Editing a nanobody against an acyl dehydratase, step by step

What is the target, and where does the binder sit? The target is an acyl dehydratase from Bacillales, and the sequence used here may be only one domain of it.

Target sequence: MLDTSAIGTKTEWTTVEVEKGSIKAFADALGDDNPLYCDEEYAREKGYPSIVAPPTFPATFHLPKPGLDLELSRTLHGEQEFVYERPIVAGDILHCISELVDVYERDGKRKMTFYVLETRGEDSNGSLVYTGRTTIIYR

The binder is a nanobody of 112 residues, numbered straight along its chain.

Starting binder sequence: EVQLVESGGGLVQAGGSLRLSCVASGITISDHFLAWYRQPPGNERDWVATIIKQFTYYADSVKGRFTVSRDNAKNTLYLQMNSLEPEDTATYYCWDQNSEIWGQGTLVTVSS

Here is the predicted structure of the unmutated complex.
């Protein structure tokens, strides 16, 4: 029987400091040589105060999960989606909170449970910078 | 056709203030990534300030003295420049990243 009682559970706020080195390392791991990710002078020519994080960079954030007691060996990361009010740039200090927004099952060779998390990342003034949606697959 | 037209430049004494305007036509700039740049005489064009929605950024050399803003009803970008120094002398340009269009520039001269 599917347990949906945890829907609406939120994490604590987590502070993420966006560093130049982390951006460069992530872009290198992607094999993406876009100058926005590594060349500060180029970034300023494009109107940014510093280098810009690739669109999937929030996937690297070490954020807590909302109150779920899942066995890690049985979890897989599914789809991730990120929506931005503005790009993340080096020097950003982001305050992130996540919520369990949906739980559902799919029938197949094995029964799988999908946990959908939504993350809100705000700047120090409380302005929304991005939202993320991450699906955890539990088998 | 998209055009950006700067105005408000002029001669001012050190310590004075000016407000630059950049009027957009052919586009609505309310959600655009907009920036100010400046080109000192005989030098390269330098980034000054950026506004994206409610987010603003400033070059270190102008932080605390300059304020970028926009008036959506007038489709206009502003640069308020206070505590001007001779090193602020330059032609100032507005730029719309979304359309990649530059204005023609407005000259600011700060005398000692």
């Amino acid at each position: 029987m599917l347990d949906t009682s945890a829907i609406g559970t939120k994490t604590e706020w987590t502070t993420v400091e966006v560093e130049k080195g982390s951006i460069k390392a992530f872009a290198d791991a992607l094999g993406d040589d876009n100058p926005l990710y590594c060349d500060e002078e180029y970034a300023r020519e494009k109107g940014y105060p510093s280098i810009v994080a690739p669109p999937t960079f929030p996937a690297t954030f070490h954020l807590p999960k909302p109150g779920l007691d899942l066995e890690l060996s049985r979890t897989l990361h599914g789809e991730q989606e990120f929506v931005y009010e503005r790009p993340i740039v080096a020097g950003d200090i982001l305050h992130c909170i996540s919520e369990l927004v949906d739980v559902y099952e799919r029938d197949g060779k094995r029964k799988m449970t999908f946990y959908v998390l939504e993350t809100r990342g705000e700047d120090s003034n409380g302005s929304l910078v991005y939202t993320g949606r991450t699906t955890i697959i539990y088998r | 056709e998209v055009q950006l037209v700067e105005s408000g430049g002029g001669l001012v004494q050190a310590g004075g203030s000016l407000r630059l305007s950049c009027v957009a036509s052919g586009i609505t700039i309310s959600d655009h990534f907009l920036a100010w740049y400046r080109q000192p005489p005989g030098n390269e064009r330098d980034w000054v300030a950026t506004i994206i929605k409610q987010f603003t950024y400033y070059a270190d050399s102008v932080k605390g003295r300059f304020t970028v803003s926009r008036d959506n009803a007038k489709n206009t970008l502003y640069l308020q420049m206070n505590s001007l120094e001779p090193e602020d002398t330059a032609t100032y340009y507005c730029w719309d990243q979304n359309s990649e269009i530059w204005g023609q520039g407005t000259l600011v001269t700060v005398s000692s």

In the starting model, the nanobody covers two neighboring parts of the target. The first is the stretch from Arg44 to Pro49, where a helix ends and a loop begins. Here the binder's Phe33 rests against Gly47 and Tyr48, Trp47 lies on Arg44, Gly47 and Pro49, and Trp95 covers Lys46. The side chains of Tyr37, Thr50 and Gln97 hydrogen-bond to the target's backbone along the same stretch. The second part centers on the target's Glu85 and Arg86. Here the binder's Lys53 forms a salt bridge with Glu85, Ile52 and Phe55 pack against Arg86, and Phe55 also reaches Ser127 and Val129. Tyr57 spans both parts, touching Pro49 and Arg86.

How are the edits judged? Nothing here was measured in a laboratory: the structures are computed, and each effect is called from a prediction model's own score for the interface. Each step changes the running best, which is replaced only when an edit is predicted to improve on it.

Step 1 edits serine 99 to threonine, in the third binding loop (CDR3). Ser99 has no steady contact with the target. Would the threonine variant be preferred over the running best for engaging the target?

Result: No; neither is predicted to bind better, and the starting design remains the running best. Thr99 has no steady contact either. Adding one small methyl group away from the target probably changes little.

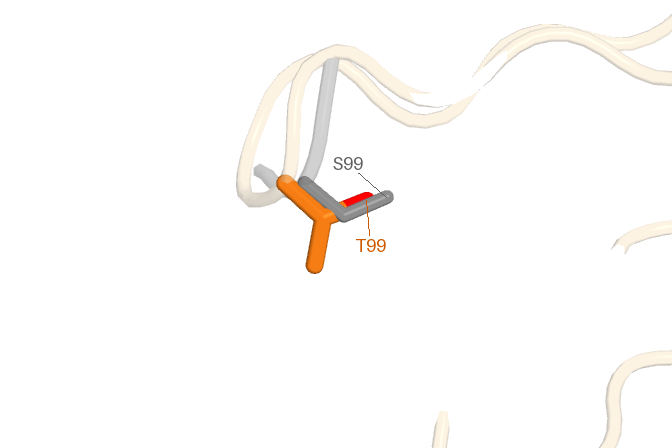
Close-up of serine 99 to threonine, with the old side chain in gray and the new one in orange; no target residue is close enough to be drawn. These views use one predicted model apiece and draw its polar contacts as dashes; some don't hold up in repeat predictions, and the text doesn't count them.

Step 2 edits threonine 50 to isoleucine, in the second binding loop (CDR2). The side chain of Thr50 hydrogen-bonds to the backbone of the target's Gly47. How does this edit rate as a modification to the binder's binding?

Result: Harmful, most likely, and by a large predicted margin; threonine 50 stays. The model gives no dependable placement for the variant, so no new contacts can be read. Isoleucine is similar in size but has no hydroxyl, so the lost hydrogen bond is a likely reason.

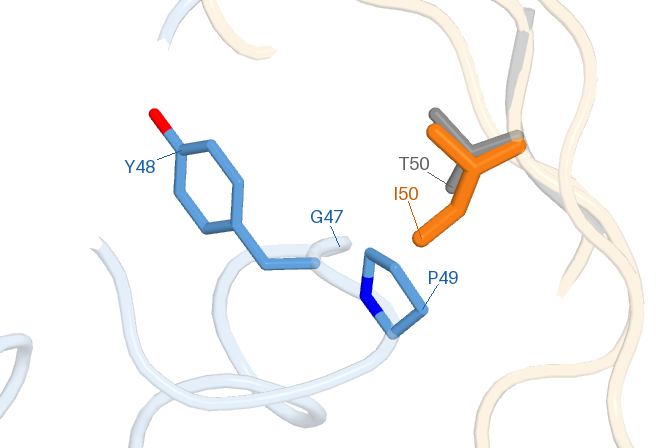
Close-up of threonine 50 to isoleucine, laid onto the earlier design's pose, with the target's Gly47, Tyr48 and Pro49.

Step 3 edits tyrosine 57 to proline, also in CDR2. Tyr57 packs on the target's Pro49 and Arg86 and hydrogen-bonds to Arg86. Is the result a better binder, a worse binder, or an equivalent one?

Result: A far worse binder, as predicted, so tyrosine 57 stays. The variant's position on the target is too uncertain to describe. Proline is small and not aromatic, and probably cannot replace the broad surface that tyrosine offers.

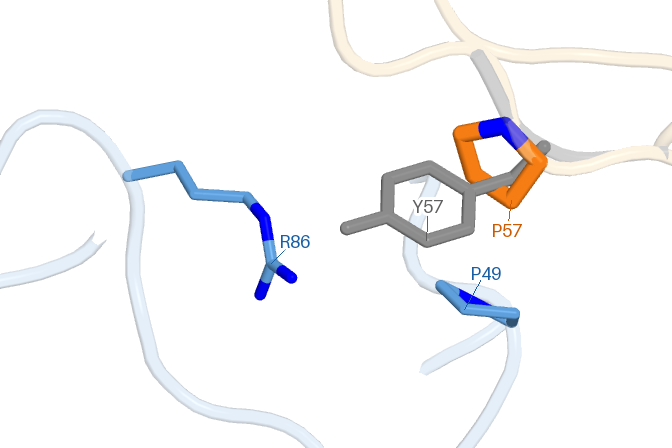
Close-up of tyrosine 57 to proline, laid onto the earlier design's pose, with the target's Pro49 and Arg86.

Step 4 edits phenylalanine 33 to leucine, in the first binding loop (CDR1). Phe33 packs on the target's Gly47 and Tyr48. We are deciding which designs to keep, so may I ask whether the leucine variant should bind the target worse than the running best?

Result: No, it is predicted to bind better, and it becomes the running best. Leu33 still packs on Gly47 and Tyr48, so the differences lie around it. Thr50 now also packs on Gly47, Lys53 adds a hydrogen bond to the backbone of Glu85, and the binder's Glu100 forms a salt bridge with the target's Lys46. In exchange, Tyr37 no longer packs on Glu45, nor Trp47 on Gly47. Perhaps the smaller leucine lets its neighbors settle more closely, though the contacts do not prove it.

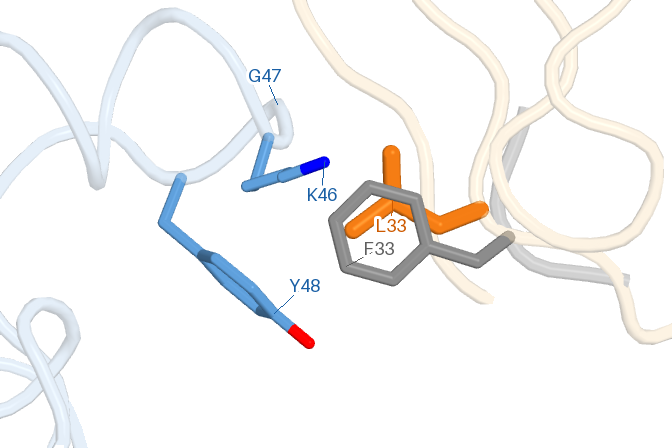
Close-up of phenylalanine 33 to leucine, with the target's Lys46, Gly47 and Tyr48.

Step 5 edits leucine 33 to asparagine. Leu33 packs on the target's Gly47 and Tyr48. Would the asparagine variant be preferred over the running best for engaging the target?

Result: No, the running best is predicted to bind better, and leucine 33 stays. Asn33 makes no steady contact with the target. Trp47 regains its packing on Gly47, but Lys53 loses its hydrogen bond to the backbone of Glu85. A polar side chain probably suits this spot less well than a greasy one.

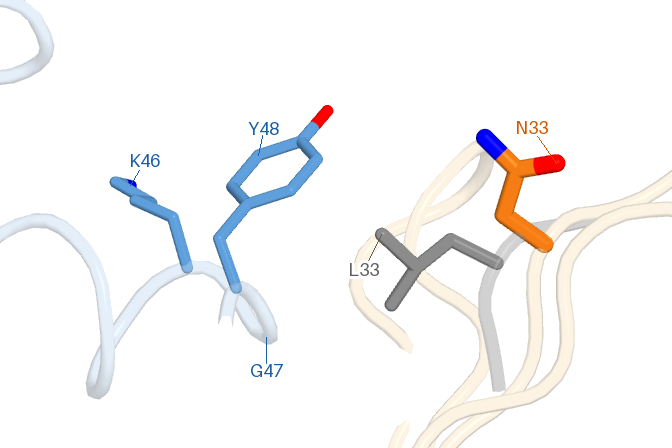
Close-up of leucine 33 to asparagine, with the target's Lys46, Gly47 and Tyr48.

Step 6 edits tryptophan 95 to glutamine, in CDR3. Trp95 packs on the target's Lys46. How does this edit rate as a modification to the binder's binding?

Result: Harmful, most likely, with a large predicted loss; tryptophan 95 stays. Gln95 has no steady contact with the target. Three other contacts vanish as well: Lys53 to the backbone of Glu85, Gln97 to Tyr48, and the salt bridge from Glu100 to Lys46. Glutamine lacks tryptophan's wide aromatic surface, which probably explains the lost cover over Lys46.

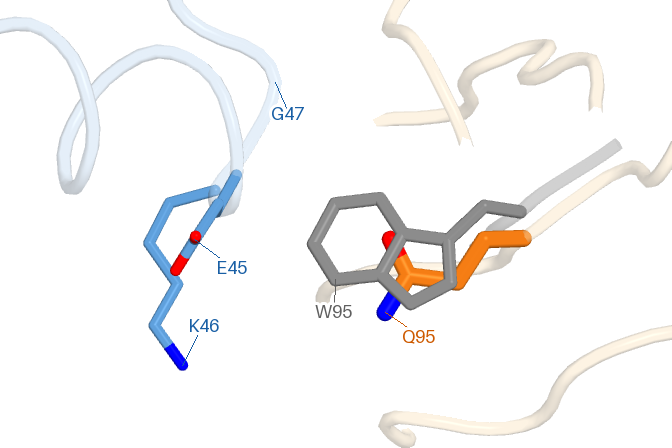
Close-up of tryptophan 95 to glutamine, with the target's Glu45, Lys46 and Gly47.

Step 7 edits tyrosine 57 to asparagine. Tyr57 packs on the target's Pro49 and Arg86 and hydrogen-bonds to Arg86. Is this a better binder, a worse binder, or an equivalent one?

Result: A far worse binder, according to the prediction, and tyrosine 57 stays. The model does not settle on a trustworthy pose. Asparagine can form hydrogen bonds, but it is small and has no ring, so the missing aromatic surface is the likelier problem.

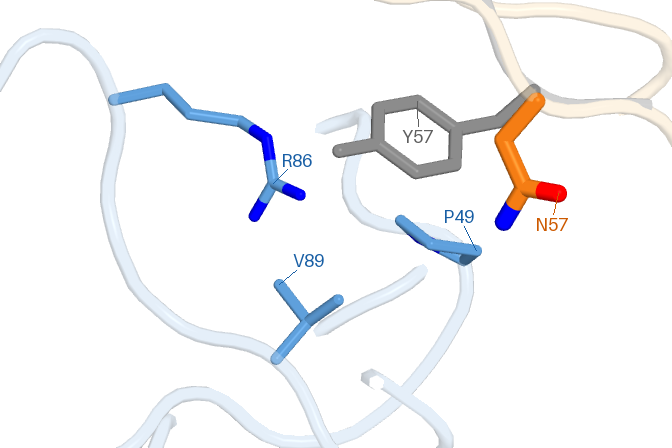
Close-up of tyrosine 57 to asparagine, laid onto the earlier design's pose, with the target's Pro49, Arg86 and Val89.

Step 8 edits phenylalanine 55 to methionine, in CDR2. Phe55 packs on the target's Arg86, Ser127 and Val129. For deciding what to keep, should the methionine variant bind the target worse than the running best?

Result: Yes, far worse than the running best, by prediction, so phenylalanine 55 stays. Met55 still packs on Arg86 but now meets Asp123 instead of Ser127 and Val129. Some contacts appear: the backbone of Gln54 hydrogen-bonds to Asn125, Tyr57 hydrogen-bonds to Asp92, and Trp95 packs on Gly47. Others go: Tyr37 to the backbone of Glu45, Thr50's packing on Gly47, and Lys53 to the backbone of Glu85. Methionine is greasy but has no aromatic ring, which may be why it does not hold the same place.

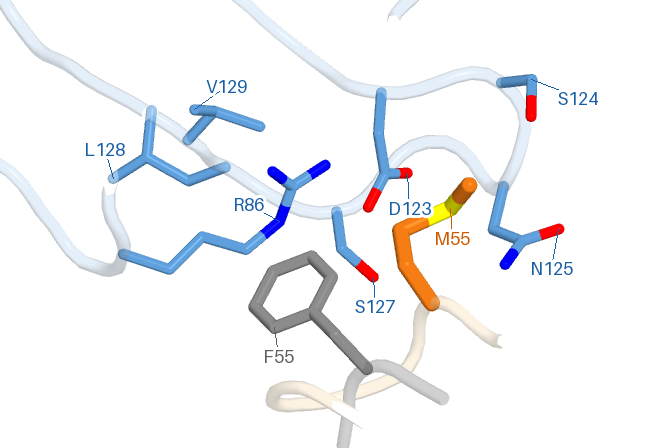
Close-up of phenylalanine 55 to methionine, with the target's Arg86, Asp123, Ser124, Asn125, Ser127, Leu128 and Val129.

Step 9 edits isoleucine 52 to histidine, in CDR2. Ile52 packs on the target's Arg86. Would the histidine variant be preferred over the running best for engaging the target?

Result: No, the running best is predicted to bind far better, and isoleucine 52 stays. No reliable pose emerges for the variant. Histidine is more polar than isoleucine, so a loss of greasy contact is a reasonable guess.

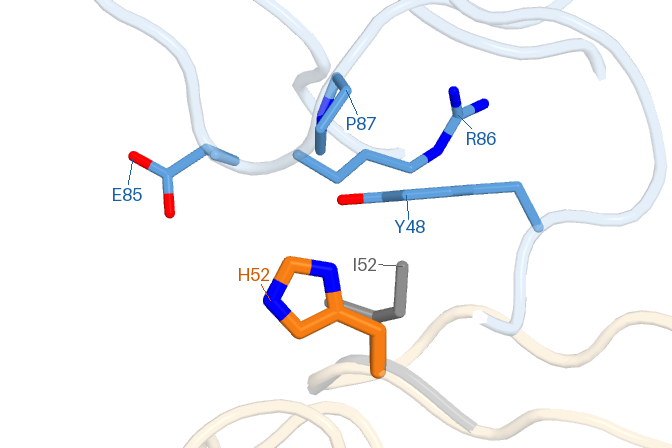
Close-up of isoleucine 52 to histidine, laid onto the earlier design's pose, with the target's Tyr48, Glu85, Arg86 and Pro87.

Step 10 edits serine 99 to threonine, the same change as in step 1 but now alongside leucine 33. Ser99 still has no steady contact with the target. How does the edit rate as a modification to the binder's binding?

Result: Neutral, most likely; the predictions hardly separate the two, and serine 99 stays. Thr99 has no steady contact with the target either, which fits the small effect in both backgrounds.

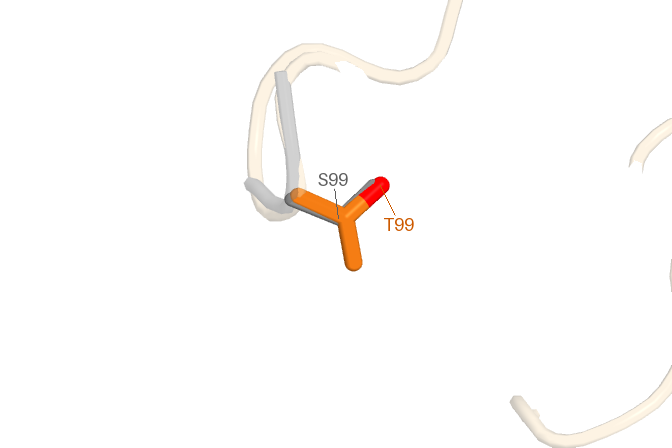
Close-up of serine 99 to threonine in the design carrying leucine 33; no target residue is close enough to be drawn.

Step 11 edits lysine 53 to phenylalanine, in CDR2. Lys53 forms a salt bridge with the target's Glu85 and hydrogen-bonds to that residue's backbone. Is this a better binder, a worse binder, or an equivalent one?

Result: A far worse binder, the model predicts, and lysine 53 stays. The variant's pose cannot be trusted. Phenylalanine carries no charge, so it cannot pair with the negative Glu85, and that is the likely cost.

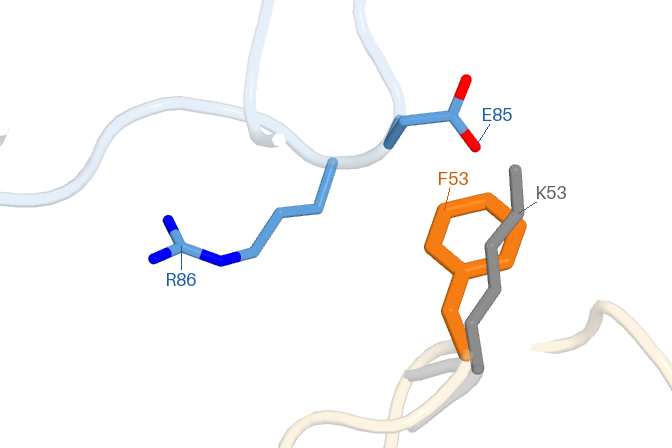
Close-up of lysine 53 to phenylalanine, laid onto the earlier design's pose, with the target's Glu85 and Arg86.

Step 12 edits tyrosine 57 to tryptophan. Tyr57 packs on the target's Pro49 and Arg86 and hydrogen-bonds to Arg86. We are choosing which designs to keep, so should the tryptophan variant bind the target worse than the running best?

Result: No, it is predicted to bind better, and it becomes the running best, with leucine 33 still in place. Trp57 packs on Tyr48, Pro49, Arg86 and Val89, and Phe55 gains contact with Glu85. The hydrogen bond to Arg86 is gone, but the larger aromatic surface probably more than makes up for it.

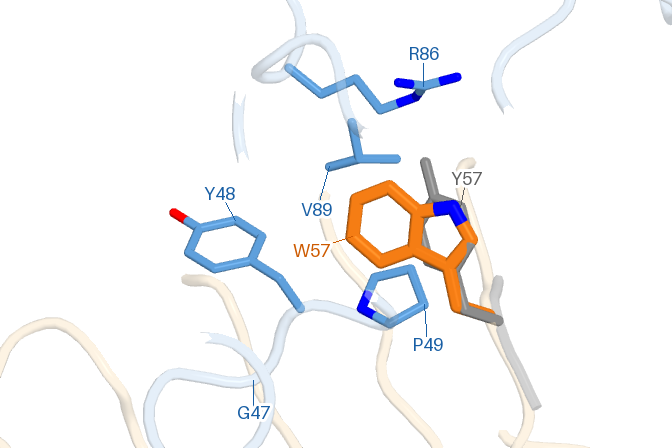
Close-up of tyrosine 57 to tryptophan, with the target's Gly47, Tyr48, Pro49, Arg86 and Val89.

Step 13 edits tryptophan 57 to threonine. Trp57 packs on the target's Tyr48, Pro49, Arg86 and Val89. Would the threonine variant be preferred over the running best for engaging the target?

Result: No, the running best is predicted to bind far better, and tryptophan 57 stays. The model finds no pose worth reading in detail. Threonine is far smaller and has no ring, so it probably leaves much of this surface uncovered.

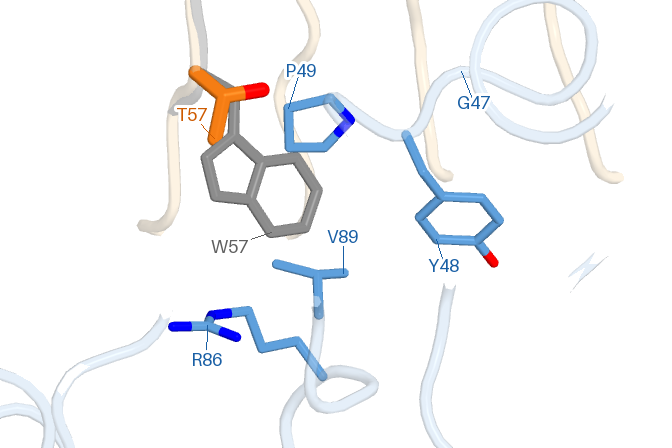
Close-up of tryptophan 57 to threonine, laid onto the earlier design's pose, with the target's Gly47, Tyr48, Pro49, Arg86 and Val89.

Step 14 edits phenylalanine 55 to leucine. Phe55 now packs on the target's Glu85, Arg86, Ser127 and Val129. How does this edit rate as a modification to the binder's binding?

Result: Harmful, most likely, and the predicted drop is large; phenylalanine 55 stays. The variant has no dependable placement. Leucine, like methionine in step 8, is greasy without being aromatic, which suggests that the ring matters here.

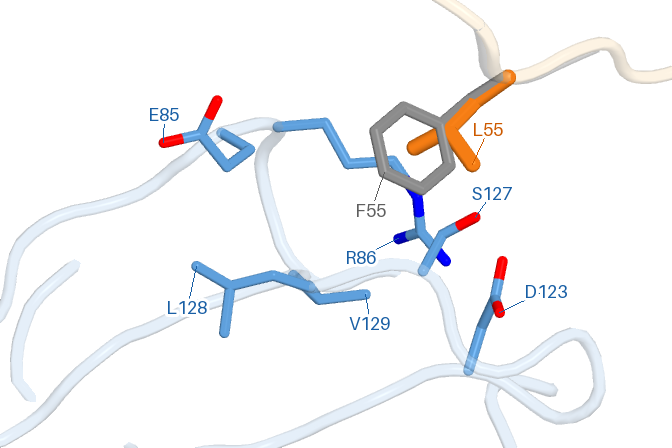
Close-up of phenylalanine 55 to leucine, laid onto the earlier design's pose, with the target's Glu85, Arg86, Asp123, Ser127, Leu128 and Val129.

Step 15 edits glutamine 97 to isoleucine, in CDR3. The side chain of Gln97 hydrogen-bonds to the backbone of the target's Lys46 and to Tyr48. Is this a better binder, a worse binder, or an equivalent one?

Result: A far worse binder, on the model's prediction, and glutamine 97 stays. The new pose is too uncertain to give contacts. Isoleucine's side chain cannot hydrogen-bond, so losing both bonds is a likely reason.

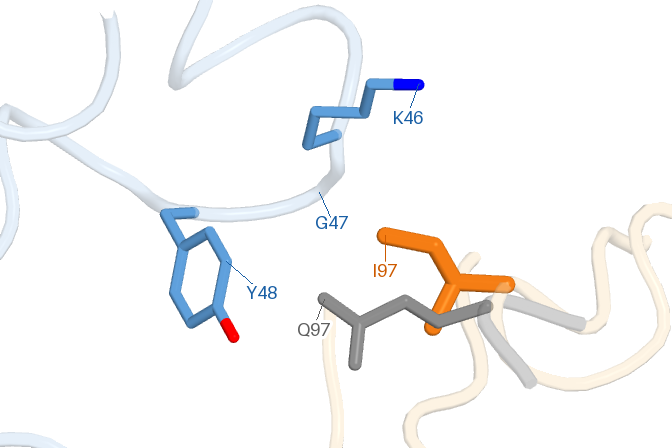
Close-up of glutamine 97 to isoleucine, with the target's Lys46, Gly47 and Tyr48.

Step 16 edits isoleucine 52 to aspartate. Ile52 packs on the target's Arg86. With designs to keep or drop, should the aspartate variant bind the target worse than the running best?

Result: Yes, it is predicted to bind worse than the running best, and isoleucine 52 stays. Asp52 has only marginal contact with Arg86 and Pro87, and Trp57 loses its packing on Tyr48. Aspartate's negative charge might be expected to suit Arg86, yet the loss of greasy surface probably weighs more.

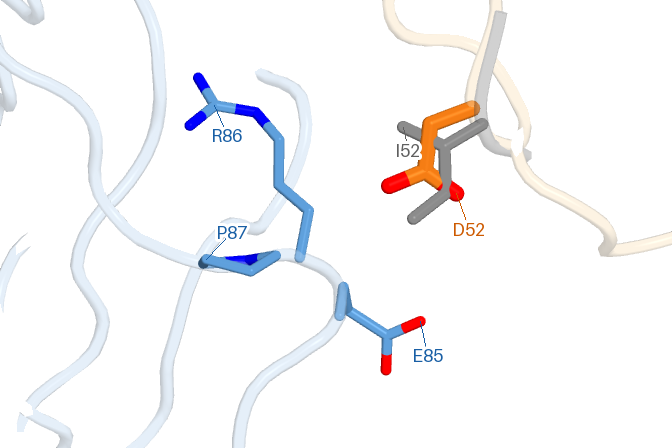
Close-up of isoleucine 52 to aspartate, with the target's Glu85, Arg86 and Pro87.

Step 17 edits serine 30 to lysine, in CDR1. Ser30 has no steady contact with the target. Would the lysine variant be preferred over the running best for engaging the target?

Result: No; neither is predicted to bind better, and serine 30 stays. Lys30 makes no steady contact either, so its added length and positive charge seem to find no partner on the target.

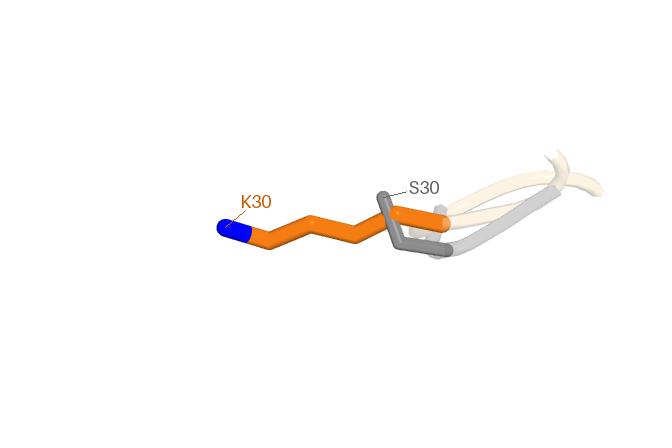
Close-up of serine 30 to lysine; no target residue is close enough to be drawn.

Step 18 edits tryptophan 57 to leucine. Trp57 packs on the target's Tyr48, Pro49, Arg86 and Val89. How does this edit rate as a modification to the binder's binding?

Result: Harmful, most likely, with a large predicted loss; tryptophan 57 stays. Again the pose is not dependable. Leucine is greasy but much smaller and has no ring, so greasiness alone is probably not enough here.

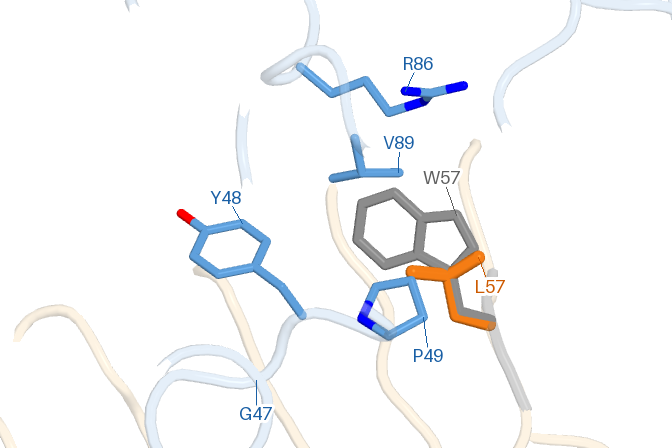
Close-up of tryptophan 57 to leucine, laid onto the earlier design's pose, with the target's Gly47, Tyr48, Pro49, Arg86 and Val89.

Which design is the overall best? It is the one from step 12, which differs from the start by two edits, phenylalanine 33 to leucine and tyrosine 57 to tryptophan. Each was predicted to help when added alone to the running best of its time, and together they are predicted to bind far better than the start.

Final binder sequence: EVQLVESGGGLVQAGGSLRLSCVASGITISDHLLAWYRQPPGNERDWVATIIKQFTWYADSVKGRFTVSRDNAKNTLYLQMNSLEPEDTATYYCWDQNSEIWGQGTLVTVSS

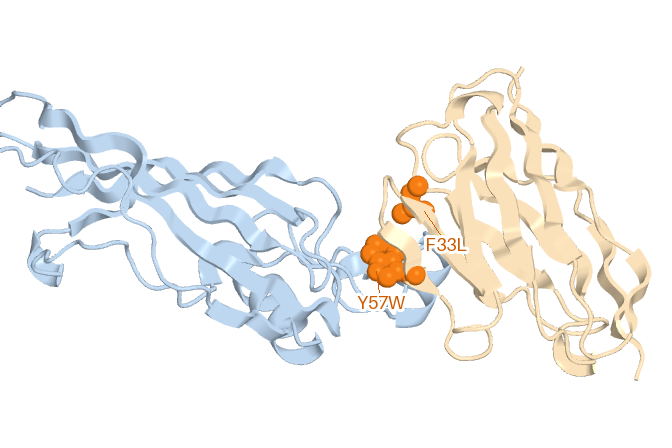
The whole final complex, with the target in pale blue, the binder in pale orange, and the side chains that differ from the start as orange spheres.

What does this target want from a binder? The predictions favor a broad aromatic side chain at binder position 57, lying across the target's Tyr48, Pro49, Arg86 and Val89. Tryptophan is preferred to tyrosine there, while proline, asparagine, threonine and leucine all fare far worse. Position 55 also favors an aromatic: phenylalanine is preferred by a wide margin to methionine and leucine, which are greasy but have no ring. Position 33, facing Gly47 and Tyr48, favors a greasy side chain of modest size, with leucine ahead of both phenylalanine and asparagine. Position 52, against Arg86, favors isoleucine over histidine and aspartate, so a polar or charged group is best avoided there.

Other positions seem to depend on a specific partner, though each rests on a single edit. Lysine 53 pairs with Glu85, and a neutral aromatic in its place is predicted to cost a great deal. Threonine 50 and glutamine 97 hydrogen-bond to the target's backbone, at Gly47 and Lys46, and greasy replacements fare far worse. Tryptophan 95 covers Lys46, and glutamine does not replace it. Tyrosine 37, tryptophan 47 and glutamate 100 also touch the target in the final model, but no edit tests them. Positions 30 and 99 have no steady contact, and the edits tried there change little, so the predictions favor spending effort elsewhere.